A surface of exposed tyrosines and aliphatic side chains, bordered by polar loops, asks two things of a binder: it has to cover the nonpolar faces, and it has to avoid burying nearby polar groups without partners. That was the problem posed by this site on the IL-18 binding protein of Cervidpoxvirus, and the binder was a nanobody. Every structure and binding outcome described here came from computation, and none was measured.

Target sequence: MIKGILIFSIIYFTAVYGKNDCVKKRDLVIHVPTKQTEETILECRGTTYFKQYGYVYWIIGDNMLVNQADKNHYSENLQIPTKKTDCYNLPEAYLTLKNITEEMKHTKISCVLVDLKTPLKETIILQNIWDCFNTSSYSLP

Starting nanobody: EVQLVESGGGLVQAGESLRLSCAASGSGVILGLVGWYRQPPGKQREGVAAIYLNDRTYYAESVKGRFAISKANAKNTVYLQMNSLRPEDTAVYYCKVVNHLGAYWGQGTQVTVSS

Predicted complex (target, then binder):
């Protein structure tokens, strides 16, 4: 009876009684290379405790999927199947930027984690990131 | 903002089929994760089927082999094909969309399966 519900709501049923001590962690991180290159690859890494659910994808500007964007400039590759640990599902998506223009550097680029909760979103603007790297070195978390 | 409208519910006899539709509208509509949920009379809402942006699907065990989720991206519409319906499938069916703007629910559509 409950098994069908567990497929979609697995973590809400009796997880409290389990002997596991997994923290209910959801996280989303974008990794940006410190220097612009001919082919720049951005990494998006998600973490969700919803073991059966979790997907990350990129958005260009406010609402444009990568497959709707100019293929001369943008492409997306997903890690399929997603990596999993005992506690987490770890979806990953990679955004490749080619022939980067000034307009692209000032365009919002976002990555989104969707699972069974409110989505997580991280947004960057390349110019802002690379301006910081030109004067000091740091890594994004 | 995303608005969702379910349709296609109704009264059918056991063994028959229905196809539910969930039409999404509004600015910035992306079908990142779309799920169908149902609330049987007097019971809690439960998940039925889901489809991701990359077309990966999931089904509740109770509906595997009988229900199929699909989508038409050009129409921002998700479908639930329900075959071999049983009285225990009687419920209000809701669609839910999760995307970069948030999580959104439709108003629900009633499905009643008589024996």
């Amino acid at each position: 009876m409950i098994k069908g519900i567990l497929i979609f709501s697995i973590i809400y049923f009796t997880a409290v009684y389990g002997k596991n001590d997994c923290v209910k962690k959801r996280d989303l991180v974008i990794h940006v290379p410190t220097k612009q290159t001919e082919e720049t690859i951005l990494e998006c890494r998600g973490t969700t405790y919803f073991k059966q659910y979790g997907y990350v994808y990129w958005i260009i500007g406010d609402n444009m999927l990568v497959n709707q964007a100019d293929k001369n400039h943008y492409s997306e590759n997903l890690q399929i199947p997603t990596k999993k640990t005992d506690c987490y599902n770890l979806p990953e998506a990679y955004l490749t930027l080619k022939n980067i223009t000034e307009e692209m550097k000032h365009t919002k680029i976002s990555c989104v984690l969707v699972d069974l909760k409110t989505p997580l979103k991280e947004t960057i603007i390349l110019q802002n990131i690379w301006d910081c790297f030109n004067t000091s070195s740091y890594s994004l978390p | 903002e995303v608005q969702l409208v379910e349709s296609g519910g109704g009264l059918v006899q056991a063994g028959e089929s229905l196809r539910l539709s969930c039409a999404a509208s509004g600015s910035g509509v992306i079908l990142g994760l779309v799920g169908w949920y149902r609330q049987p009379p007097g019971k809690q809402r439960e998940g039925v089927a889901a489809i991701y942006l990359n077309d990966r699907t999931y089904y509740a065990e109770s509906v595997k082999g009988r229900f199929a989720i699909s989508k038409a991206n050009a129409k921002n519409t998700v479908y639930l094909q329900m075959n071999s319906l049983r009285p225990e499938d009687t419920a209000v069916y809701y669609c839910k969309v999760v995307n970069h703007l948030g999580a959104y629910w439709g108003q629900g559509t009633q499905v009643t399966v008589s024996s």

Residues are numbered sequentially along each chain, not by an antibody convention. The target's strands supplied Y55, Y57, I59, V112 and V114, while its loops supplied Q52, Y53, G54, D62, N63, L65, D115 and P119. Each candidate was made from, and compared with, the best design up to that point, called the template.

The first candidate combined I30A in CDR1 with V98I in CDR3; the predicted verdict was strongly detrimental. Binder I30 had rested on target Y57 and L65, and binder V98 on target V114 and P119. The variant could not be placed reliably on the target. Alanine gives up much nonpolar surface and isoleucine adds a little bulk, but their effects could not be separated.

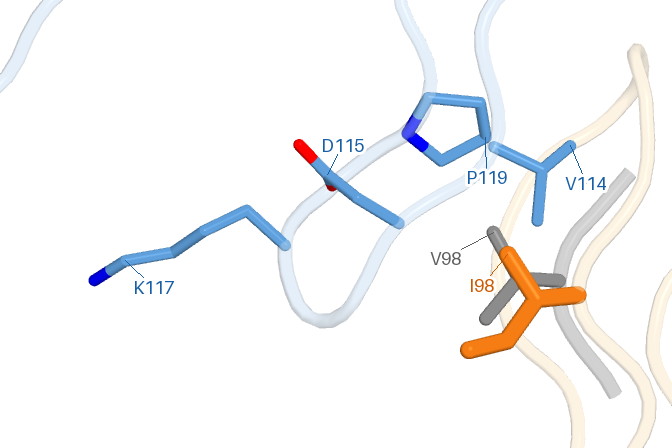
The V98I edit near target V114, D115, K117 and P119, with the old side chain gray, the new one orange and target residues blue. Here and below, any dashes link polar atoms that lie close in one sampled model; only those that persist from model to model count as bonds in the text.

With I30T alone, the complex was expected to be far less stable. No dependable binding geometry emerged. Threonine keeps isoleucine's branching but is shorter and carries a hydroxyl, which plausibly made it a poor cover for target Y57 and L65.

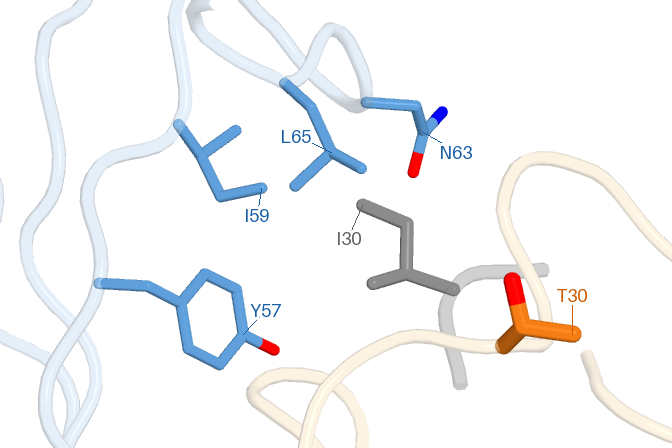
I30T, laid onto the earlier design's pose, beside target Y57, I59, N63 and L65.

The predicted interface for H100W, in CDR3, was much worse than the template's. Binder H100 had lain against target I59 and V112 and hydrogen-bonded to target N63 and the backbone of D62, while its own backbone bonded to target Y57. The variant's placement was uncertain, but tryptophan may have been too large for that arrangement.

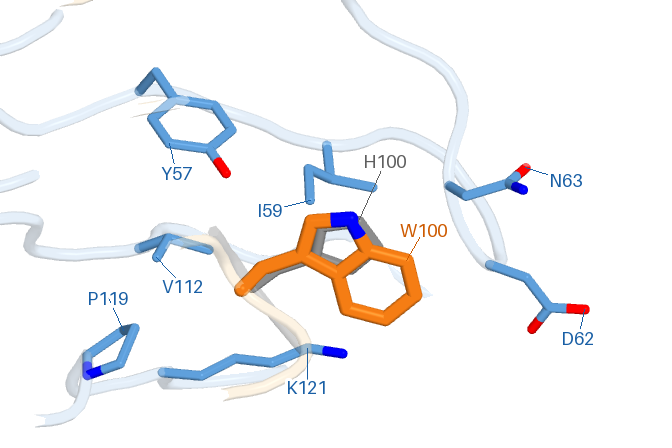
H100W among target Y57, I59, D62, N63 and V112.

Relative to the template, the CDR2 edit L53F seemed in the model to strongly disfavor complex formation. Binder L53 had nestled against target Y55, Y57 and L65, and its replacement left no trustworthy pose. Phenylalanine is also hydrophobic, so its larger, flat ring was the likelier difficulty.

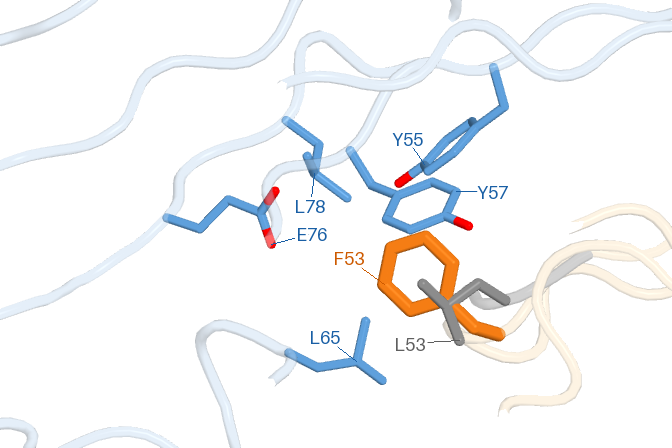
L53F beside target Y55, Y57, L65 and L78.

Computationally, the binder carrying L53S bound very unfavorably compared with the template. Its position on the target was unresolved too. A small polar serine would leave target Y55, Y57 and L65 largely uncovered, which together with the phenylalanine result suggested a need for a nonpolar group of about leucine's size.

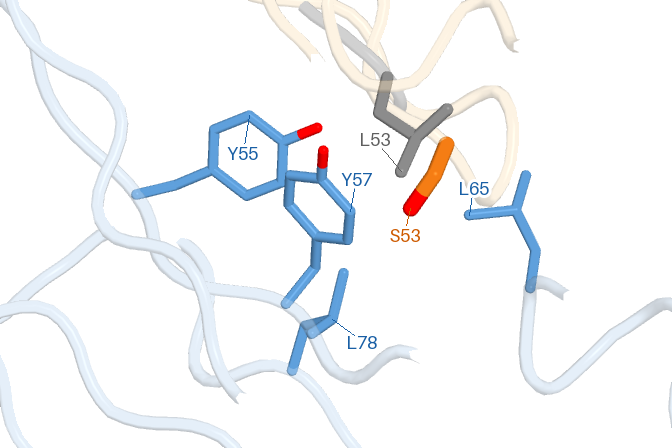
L53S facing target Y55, Y57 and L65.

For the I30L variant, predicted binding deteriorated sharply. No reliable pose showed what became of the contacts with target Y57 and L65. Leucine matches isoleucine in size and hydrophobicity but branches one carbon farther out, so shape apparently mattered at binder position 30 as well as nonpolar character.

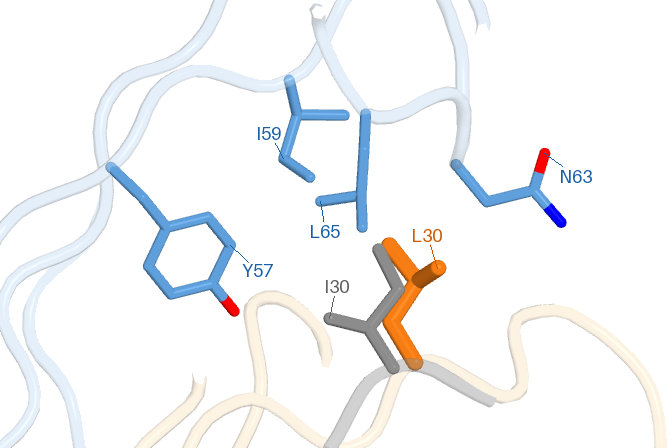
I30L near target Y57, I59, N63 and L65.

The H100I candidate received a predicted verdict of strongly detrimental, and the model could not settle on a complex. Isoleucine might suit target I59 and V112, but its side chain cannot hydrogen-bond to the loop holding target D62 and N63. Hydrophobic contact alone did not appear to replace what histidine offered.

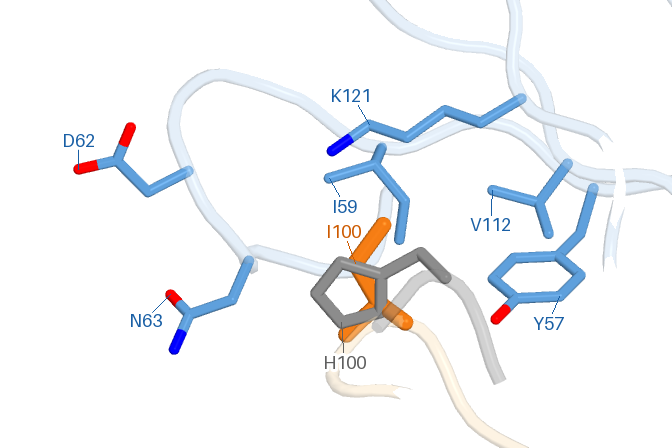
H100I among target Y57, I59, D62, N63 and V112.

When the binder acquired L53F and Y59G together, the complex was expected to be less stable. Binder Y59, in CDR2, had made no persistent contact with the target, whereas L53 had touched target Y55, Y57 and L65. The setback was smaller than with L53F alone, but neither variant had a dependable pose, so the contacts could not explain the difference.

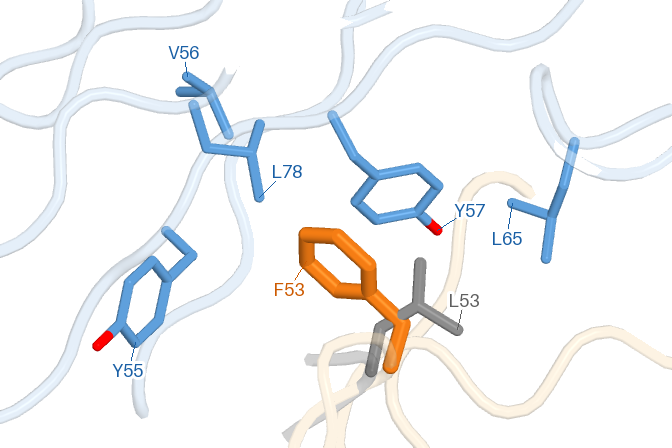
L53F, from the paired candidate, beside target Y55, Y57 and L65.

The modelled interface for A50F with H100K was far worse than the template's. Binder A50, in CDR2, had no consistent target contact, and the variant's orientation was uncertain. Lysine can donate hydrogen bonds but lacks the compact ring that H100 had set against target I59 and V112. Phenylalanine might also have crowded its neighbors, so the loss could not be assigned to either edit.

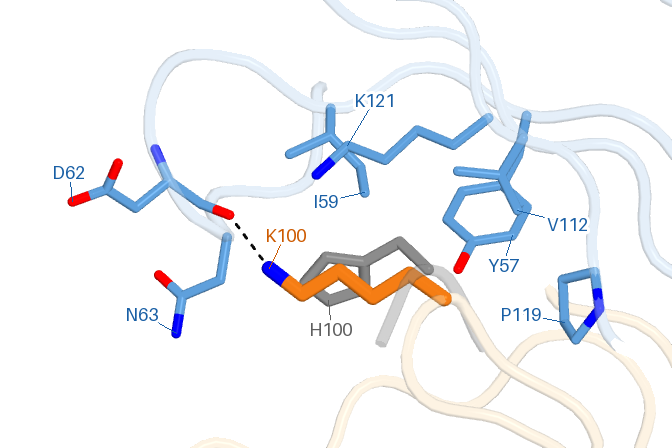
H100K near target I59, D62, N63, V112 and K121.

In the prediction, the CDR2 edit Y58N seemed to favor complex formation. Binder Y58 had hydrogen-bonded to the backbone of target Q52 and pressed against Q52 and Y53. Asparagine kept the bond and the Y53 contact while giving up the packing on Q52. A compact amide may have served this polar loop with less crowding, although the contacts alone did not establish why. Y58N became part of the template.

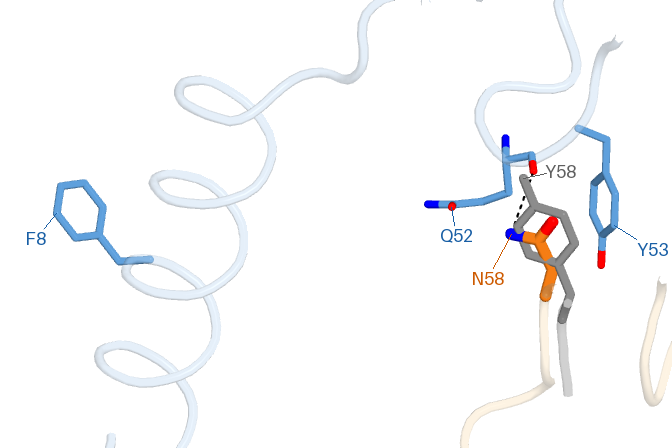
Y58N beside target Q52 and Y53.

Computationally, the binder carrying L33H in CDR1 bound much less favorably than the template. Binder L33 had leaned on target V114 and D115, and the variant yielded no credible pose. Histidine might seem a partner for the aspartate, but a flat polar ring probably fitted the valine less well than leucine had.

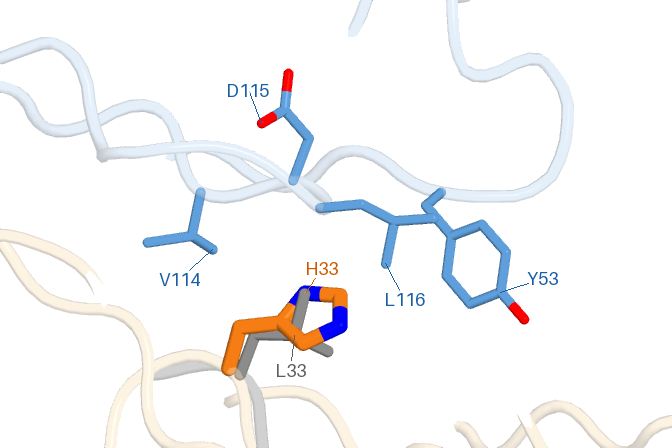
L33H, laid onto the earlier design's pose, near target Y53, V114, D115 and L116.

For G28S, also in CDR1, binding to the target probably deteriorated in the model. Glycine and serine both only grazed target N63, so the contacts offered no explanation. Glycine permits backbone angles that other residues resist, and the loop may have relied on that freedom.

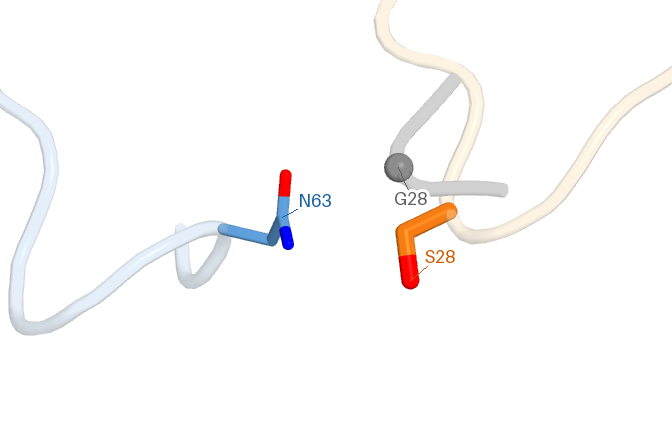
G28S next to target N63.

A candidate pairing V98L with L101T, both in CDR3, drew a predicted verdict of beneficial. Leucine touched target V114 and P119 as valine had, and binder position 101 had no stable target contact before or after. Elsewhere, binder Y52 gained contact with target V114, and binder A50 lost its contact with target Y53. The longer leucine may have fitted its nonpolar patch better, or threonine may have influenced the loop, but neither edit was tested alone. Both joined Y58N in the template.

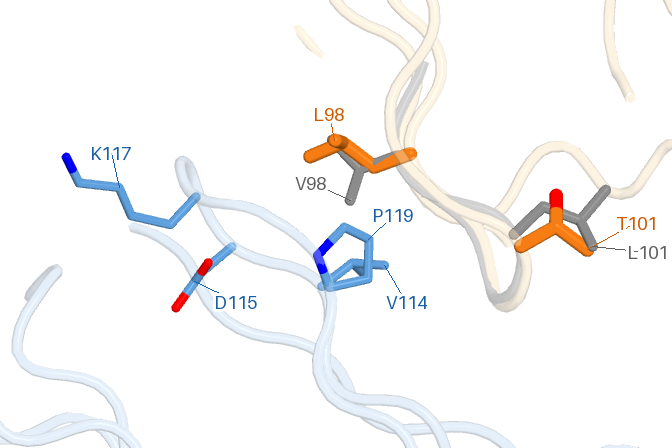
V98L and L101T, with target V114, D115, K117 and P119.

With L33I and R56Y, the complex was expected to be far less stable. Binder L33 had covered target V114 and D115, and in this template binder R56, in CDR2, had hydrogen-bonded to the backbone of target G54. No reliable arrangement was found for the variant. Altered branching, loss of arginine's long hydrogen-bond donor, or both could have been responsible.

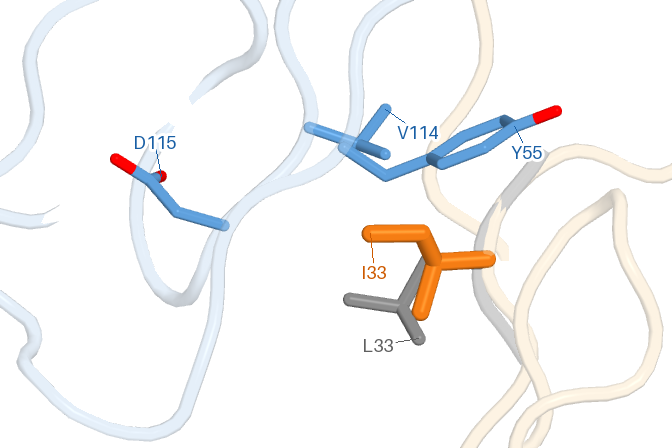
L33I, laid onto the earlier design's pose, near target Y55, V114 and D115.

The predicted interface for Y52A, in CDR2, was much worse than the template's. Binder Y52 had spanned target Y53, G54, Y55 and V114 and hydrogen-bonded to the G54 backbone. Alanine reached only target Y55, with which binder N54 lost contact. The backbones of binder G32 and L53 formed new hydrogen bonds to target Y55, but these apparently did not make up for the missing ring.

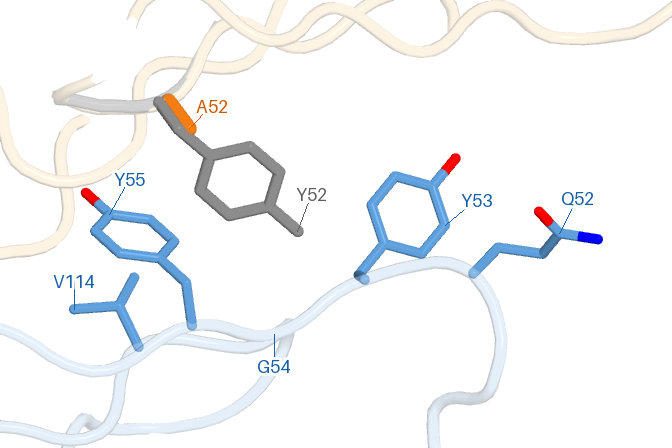
Y52A facing target Y53, G54, Y55 and V114.

Relative to the template, L53N seemed to strongly disfavor formation of the modelled complex. The variant could not be positioned with confidence. Asparagine is close to leucine in outline but polar, which supported the inference that target Y55, Y57 and L65 called for nonpolar character as well as a suitable size.

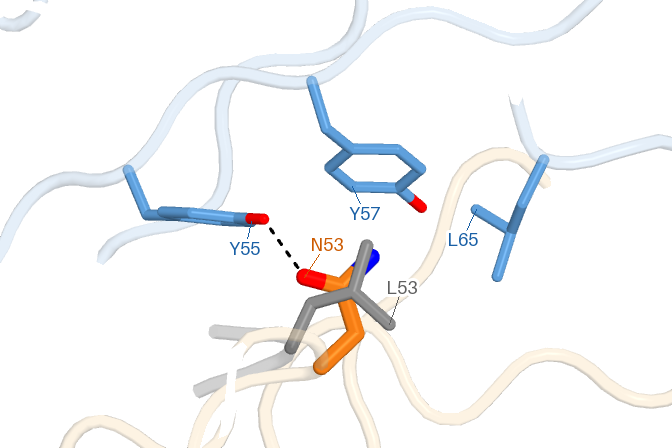
L53N beside target Y55, Y57 and L65.

Computationally, the binder carrying Y52F bound favorably compared with the template. Phenylalanine stayed against target Y53 and Y55, although the contacts with target G54 and V114 and the hydrogen bond to G54 disappeared. Binder R56 gained a hydrogen bond to the backbone of target Q52. Read alongside Y52A, this suggested that the ring mattered and the hydroxyl was dispensable, perhaps because its bond did not repay the cost of leaving water. Y52F was carried forward.

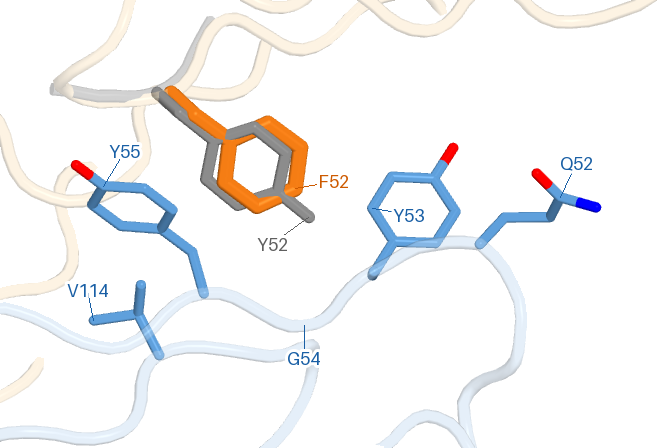
Y52F among target Q52, Y53, G54, Y55 and V114.

For the variant with N58H and L98A, predicted binding deteriorated greatly. Histidine packed against target Q52 and Y53 but lacked asparagine's hydrogen bond to the Q52 backbone. Alanine kept target P119 and lost V114. Binder I30 also came off target Y57, and binder R56 lost its bond to target Q52, while binder K96 gained one to the backbone of target L116. The changes reached across the interface and could not be pinned on one edit.

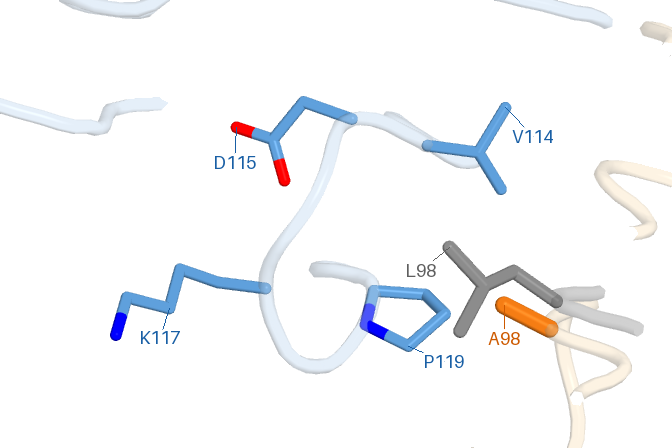
L98A near target V114, D115, K117 and P119.

The best design overall carried Y52F, Y58N, V98L and L101T. It was predicted to bind far better than the starting nanobody, and its interface was modelled with confidence.

Final nanobody: EVQLVESGGGLVQAGESLRLSCAASGSGVILGLVGWYRQPPGKQREGVAAIFLNDRTNYAESVKGRFAISKANAKNTVYLQMNSLRPEDTAVYYCKVLNHTGAYWGQGTQVTVSS

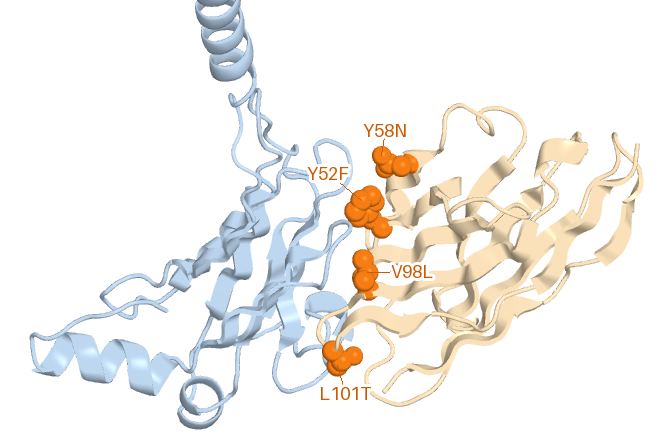
The whole final complex, with the target pale blue, the binder pale orange and the side chains that differ from the start as orange spheres.

For this target, the predictions favored closely fitted nonpolar side chains over the strands: binder I30 and L53 on the patch formed by target Y55, Y57 and L65, and binder L33 and L98 around target V114. Binder position 52 was best served by an aromatic ring without a hydroxyl, set against target Y53 and Y55. At the loops, the favored design offered hydrogen bonds, from binder N58 and R56 to the backbone of target Q52, and from binder H100 to target D62 and N63 while its ring covered target I59 and V112. The support for L98 and T101 came only as a pair.

The predictions argued against polar replacements at binder positions 30, 33 and 53, added bulk at 53, removal of the ring at 52, serine at 28, and every replacement tried for H100. Even exchanging isoleucine for leucine at position 30 was strongly disfavored, so the model appeared to reward a specific shape there as well as hydrophobicity.